# Mutations in a minibinder against 4-hydroxybenzoyl-CoA thioesterase

The target is 4-hydroxybenzoyl-CoA thioesterase from Pseudomonadota.

Target sequence: MSQNCRILGNTFHSDMLVRFSHCDPAGIVFYPQYFIMFNGLVEDWFNQGLGVNYARYITEHRLGFPIVKLECDFVAPSKIGEIITLGLRLEKLGRSSMAIAVDCRYRNEERLRARFVLVAMDLERQRAQPIPDDLRELMQAFEQGQFDINNLRRDS

Starting binder sequence: GSLKTISFHFKFKFLSPNDLAEILIFASQLIKGDAKSVRFDYPDDFSLDGDAVIVIVDDDGEEYEFRI

All structures and effects described here are computational predictions, not measurements.

## Design 1

Lys13→Leu with Val38→Arg is expected to reduce affinity sharply. No reliable pose emerges. The binder's Val38, on its second strand, had nestled against target Tyr31, Phe35 and Phe74, whereas loop residue Lys13 only grazed the target. A long, charged arginine probably suits that aromatic patch poorly, though neither mutation is tested alone.

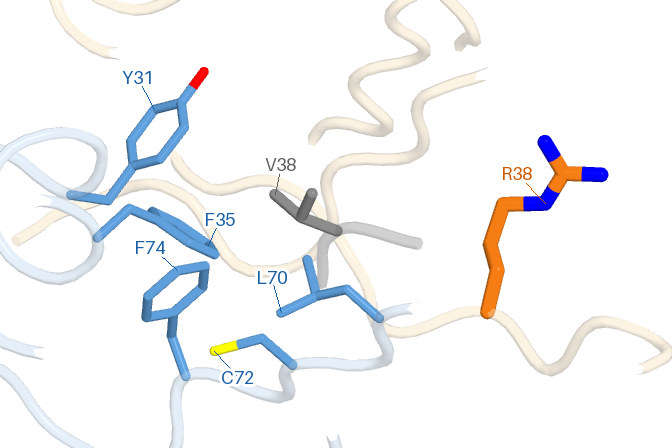
Val38→Arg overlaid on the parent pose near target Tyr31, Phe35 and Phe74, with the old side chain gray, the new one orange and target residues blue. Dashes in these pictures mark polar contacts in a single prediction; the text follows the consensus of the predictions, so the two can differ.

## Design 2

Leu15→Phe with Asp59→Glu is predicted to improve binding. Binder loop position 15 keeps its backbone hydrogen bond to target Ile67, which the binder's Leu20 now also touches. Position 59 has no stable target contact either way, so the contacts explain little. This becomes the parent sequence.

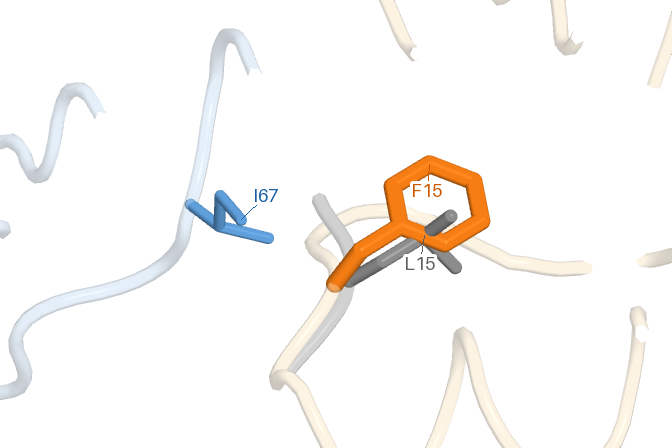
Leu15→Phe beside target Ile67.

## Design 3

Pro17→Thr with Ala35→Val is expected to help, and both carry forward. In the binder's first helix, Pro17 rested on target Asn39; threonine, which can donate hydrogen bonds, bonds to the backbone of target Phe35 and Asn39 and packs against Phe35, Phe38 and Ile67. Binder Val35 offers target Tyr31 and Phe74 more nonpolar surface than alanine. Either mutation could contribute.

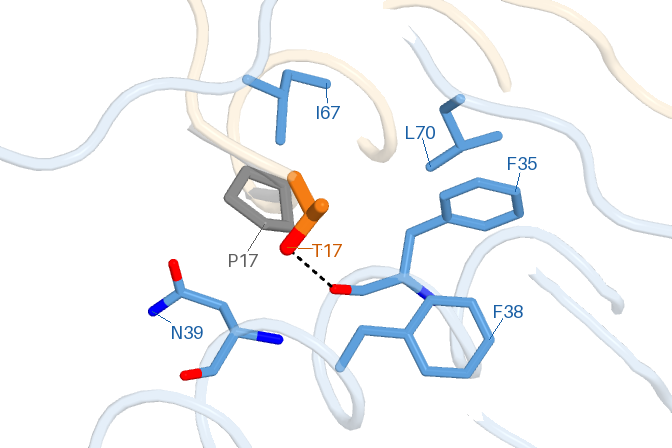
Pro17→Thr among target Phe35, Phe38, Asn39 and Ile67.

## Design 4

For Leu24→Lys with Phe40→Tyr, the predicted effect is strongly negative. The binder has no dependable pose. Its helical Leu24 had packed against target Tyr31, Pro32 and Phe35, and its strand residue Phe40 against target Ile67, Val68 and Lys69. Adding a charge or a hydroxyl to these largely nonpolar contacts may be costly.

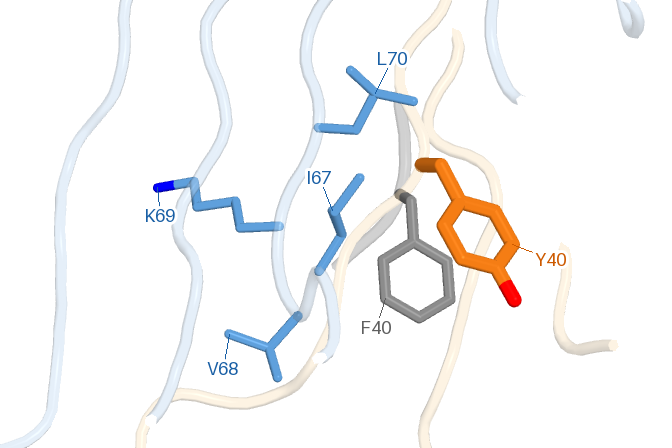
Phe40→Tyr near target Ile67, Val68, Lys69 and Leu70.

## Design 5

The design with Thr17→Lys and Tyr42→Asn is predicted to bind far more weakly. Binder Lys17 holds none of threonine's contacts, plausibly because its charge is unwelcome beside the target's phenylalanines. Binder Asn42 loses tyrosine's backbone hydrogen bond to target Val68 and only brushes that residue. The bond between binder Phe15 and target Ile67 also disappears.

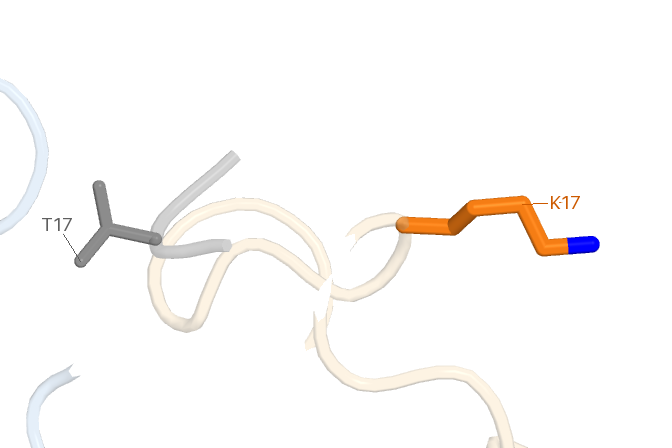
Thr17→Lys, with the old binder overlaid on the new pose and no target residue near enough to draw.

## Design 6

Lys36→Ala with Phe40→Trp is expected to hurt substantially. These binder strand positions keep their backbone hydrogen bonds to target Phe74 and Leu70, respectively. Tryptophan, however, trades packing on target Val68 and Lys69 for Leu70 while retaining Ile67. The larger ring may fit poorly, although losing the lysine could also matter.

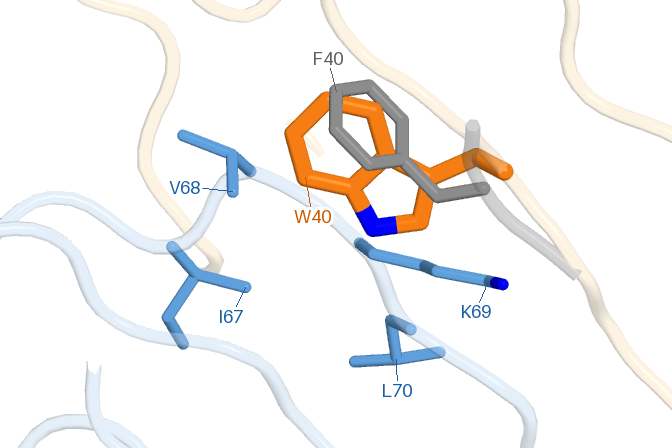
Phe40→Trp beside target Ile67, Val68, Lys69 and Leu70.

## Design 7

Leu24→Arg with Arg39→Glu is predicted to impair binding severely. No trustworthy pose remains. A charge again replaces the binder leucine that covered target Tyr31, Pro32 and Phe35. On the binder strand, Arg39 had lain against target Glu71, which a glutamate might repel.

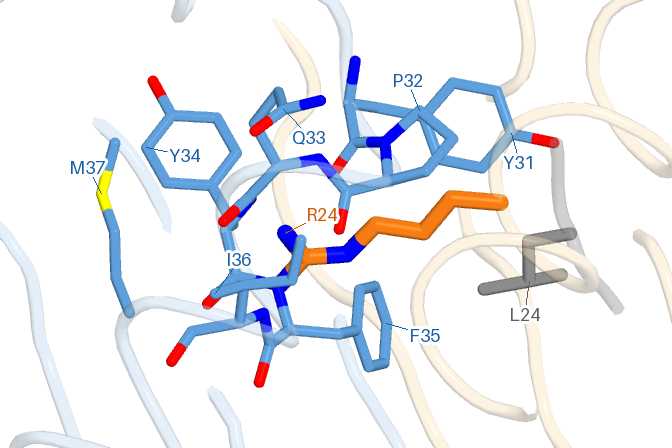
Leu24→Arg overlaid on the parent pose near target Tyr31, Pro32 and Phe35.

## Design 8

Phe14→Tyr with Tyr42→Arg is expected to enhance affinity. In the binder loop, Tyr14 keeps target Pro66 and Met121 and exchanges Gln126 for Gly64, while neighbouring Phe15 gains packing on target Ile67. Binder Arg42 preserves both backbone bonding and packing with target Val68, suggesting that its long side chain can stand in for the ring. Both mutations enter the parent sequence.

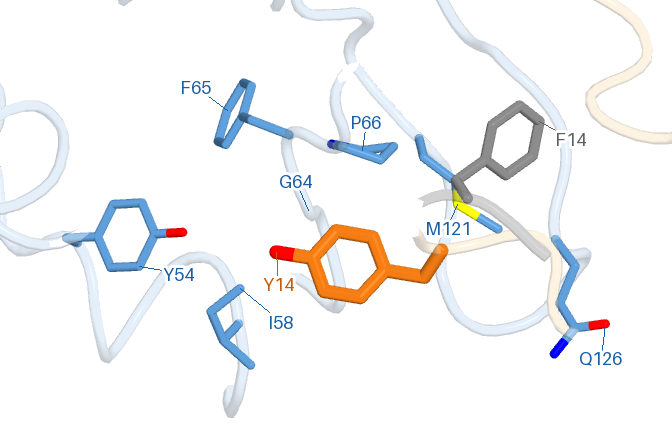
Phe14→Tyr near target Gly64, Pro66, Met121 and Gln126.

## Design 9

The predicted effect of Leu20→Val with Lys36→Arg is negative. On the binder helix, Leu20 spanned target Phe35 and Leu70, but the shorter valine reaches only Phe35, perhaps leaving a gap. Binder Arg36 keeps the backbone bond to target Phe74, while nearby binder Val38 loses target Tyr31.

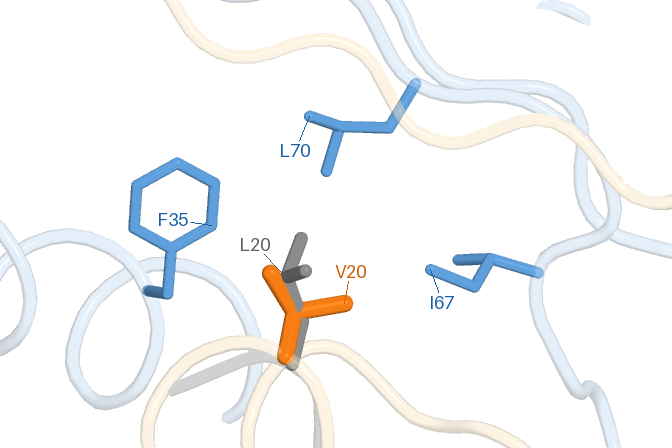
Leu20→Val near target Phe35, Ile67 and Leu70.

## Design 10

With Lys13→Tyr and Phe15→Trp, the binder is predicted to bind more tightly. Its Tyr13 retains target Gln126 and adds Met121, a good partner for an aromatic ring. Binder Trp15 keeps the backbone bond to target Ile67 but loses the packing there. Binder Phe46 gains target Pro66 and Met121, so broader coverage of this patch may underlie the gain. This is the new parent sequence.

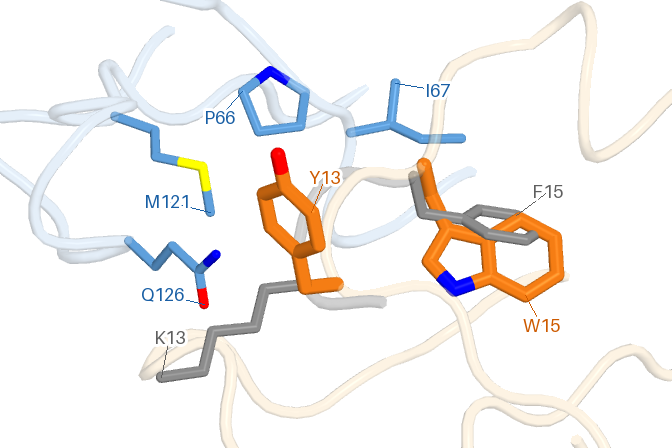
Lys13→Tyr and Phe15→Trp near target Pro66, Ile67, Met121 and Gln126.

## Design 11

Trp15→Phe with Gln29→Glu is expected to reduce affinity. Binder Phe15 recovers packing on target Ile67, but binder Phe46 loses target Met121 and Arg127. Position 29 in the binder helix has no persistent target contact before or after, leaving the cause unclear.

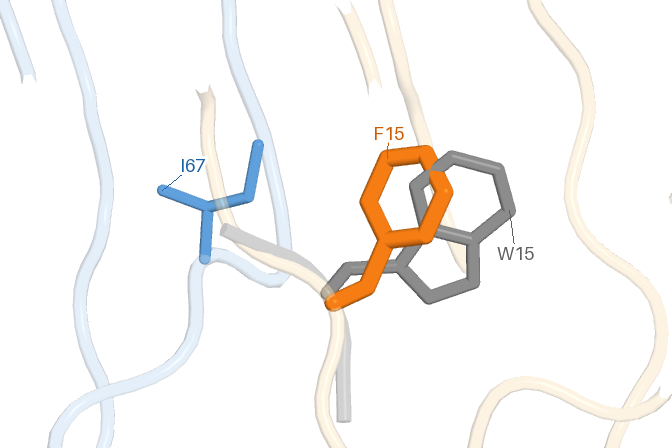
Trp15→Phe beside target Ile67.

## Design 12

Thr17→Leu with Arg39→Ile leaves predicted binding essentially unchanged, and the parent sequence stays. Binder Leu17 gives up threonine's hydrogen bonds but packs against target Phe35, Phe38, Asn39, Ile67 and Phe116. Binder Ile39 still touches target Glu71, without arginine's salt bridge to Asp73 or hydrogen bond to the Cys72 backbone. Nonpolar packing may offset these losses.

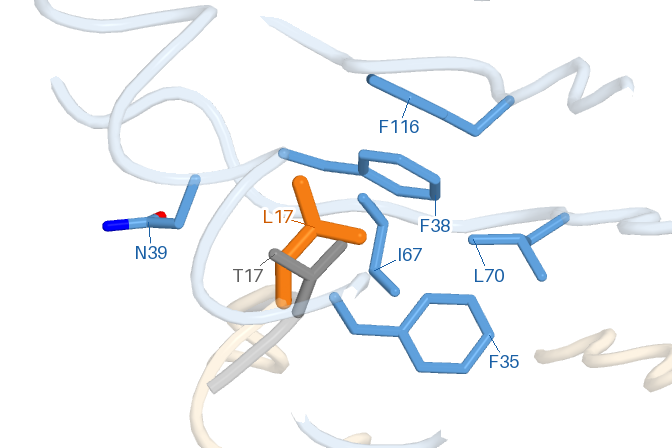
Thr17→Leu among target Phe35, Phe38, Asn39, Ile67 and Phe116.

## Design 13

Thr17→Leu with Glu65→Ile is expected neither to help nor to hurt, and is not retained. Binder Leu17 packs as in the previous design, while position 65, on the binder's fourth strand, makes no lasting target contact. This suggests that position 17 can work through nonpolar packing alone.

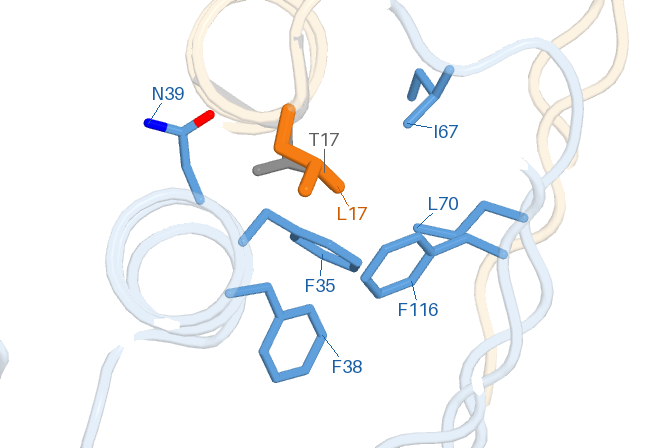
Thr17→Leu near target Phe35, Phe38, Ile67 and Phe116.

## Design 14

Asp34→Lys with Asp41→Ile is predicted to impair binding. Binder loop position 34 has no regular target contact, and strand position 41 goes from grazing target Val68 and Lys69 to grazing Val68 alone. Binder Phe46 loses target Arg127 and Ala128, but the local contacts offer no clear explanation.

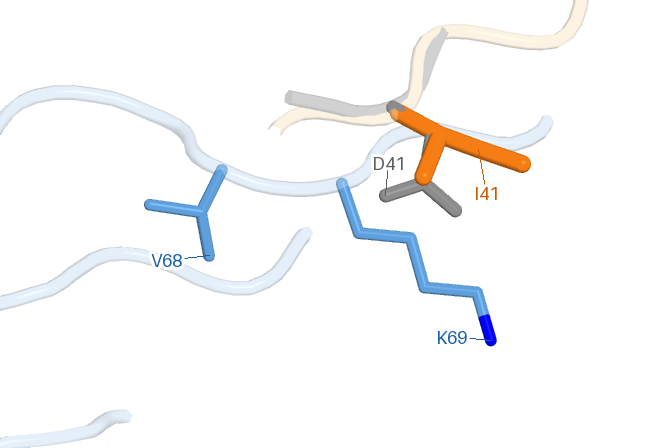
Asp41→Ile beside target Val68 and Lys69.

## Design 15

Val35→Tyr with Phe46→Leu is expected to hurt. Binder Tyr35 keeps target Tyr31 and Phe74 and adds a hydrogen bond to Tyr31. In the loop after the binder's second strand, Leu46 holds target Met121 and Ala128 but loses Pro66, Val68, Val119 and Arg127. The smaller side chain probably covers this mostly nonpolar surface less well.

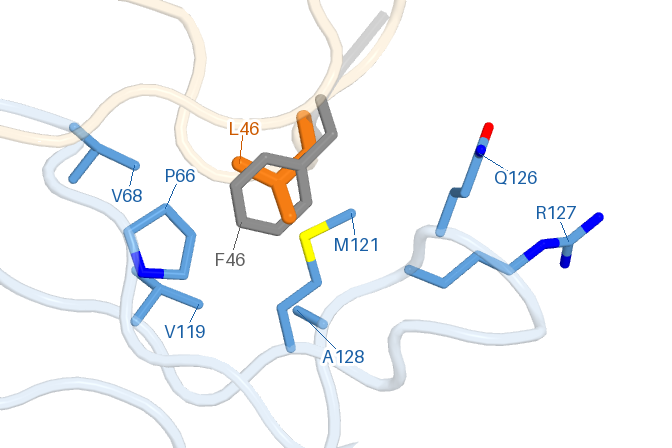
Phe46→Leu near target Pro66, Val68, Val119, Met121, Arg127 and Ala128.

## Design 16

For Tyr14→Ile with Trp15→Phe, the predicted effect is neutral, so the parent sequence stands. Binder Tyr14 had packed against target Gly64, Pro66, Met121 and Leu123 and bonded to the Phe65 backbone; isoleucine merely skims Ile67. Binder Phe15 takes over Gly64, Pro66 and Leu123, suggesting that a ring at either position can serve.

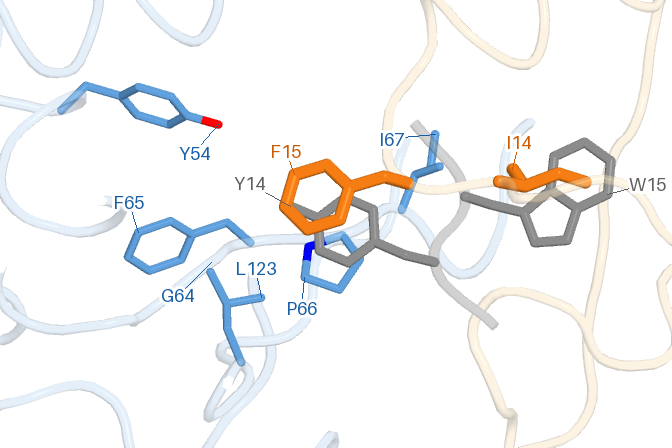
Tyr14→Ile and Trp15→Phe near target Gly64, Pro66, Ile67 and Leu123, with the old binder overlaid on the new pose.

## Design 17

Ala21→Pro with Leu24→Phe is expected to reduce affinity greatly. Binder Pro21 adds target Phe35 to alanine's Ile36 contact, and Phe24 keeps leucine's partners, yet binder Tyr13 loses target Met121 and Gln126. Proline may distort the helix, or the larger ring may displace the binder.

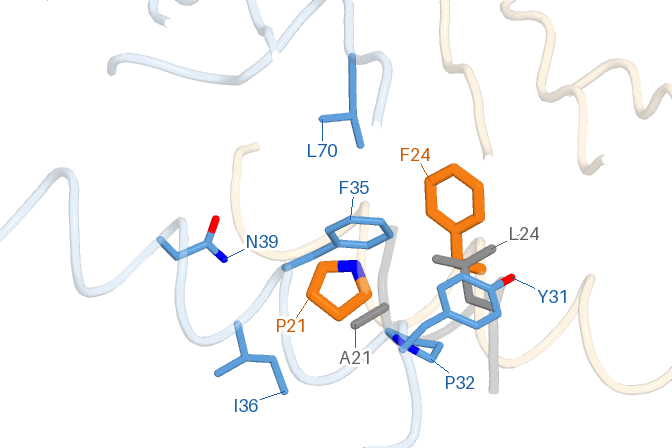
Ala21→Pro and Leu24→Phe near target Tyr31, Pro32, Phe35 and Ile36.

## What the predictions favor

Design 10 is the best overall, with a confidently modelled interface and much tighter predicted binding than the starting binder.

Final sequence: GSLKTISFHFKFYYWSTNDLAEILIFASQLIKGDVKSVRFDRPDDFSLDGDAVIVIVDEDGEEYEFRI

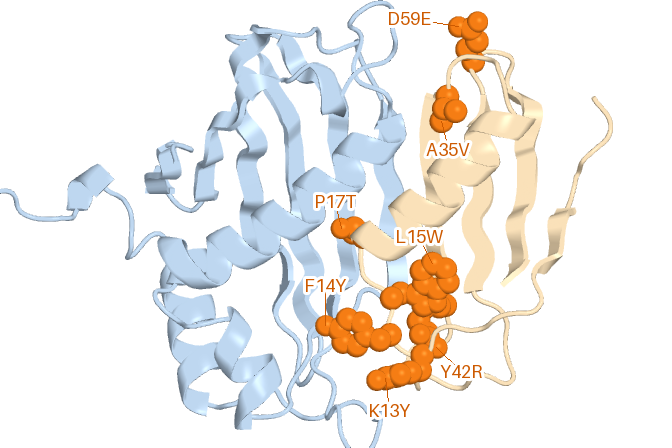
The final complex, with the target pale blue, the binder pale orange and side chains that differ from the start as orange spheres.

Because the mutations come in pairs, single-position preferences are inferences. The predictions favor a binder strand whose positions 36, 38, 40 and 42 form backbone hydrogen bonds with target Phe74, Cys72, Leu70 and Val68, extended by the bond from binder position 15 to target Ile67.

Against the target's aromatic face around Tyr31 and Phe35, they favor leucine at binder positions 20 and 24, valine at 35 and 38, and threonine or leucine at 17. Phenylalanine suits binder position 40, and arginine suits 42. The target patch around Pro66 and Met121 favors aromatic rings at binder positions 13 to 15 and 46.

The changes to avoid in the binder, judging from designs predicted to bind more weakly, are positive charge at 17, 24 or 38, glutamate at 39, larger rings at 40, shorter side chains at 20, 42 or 46, and proline at 21 together with phenylalanine at 24.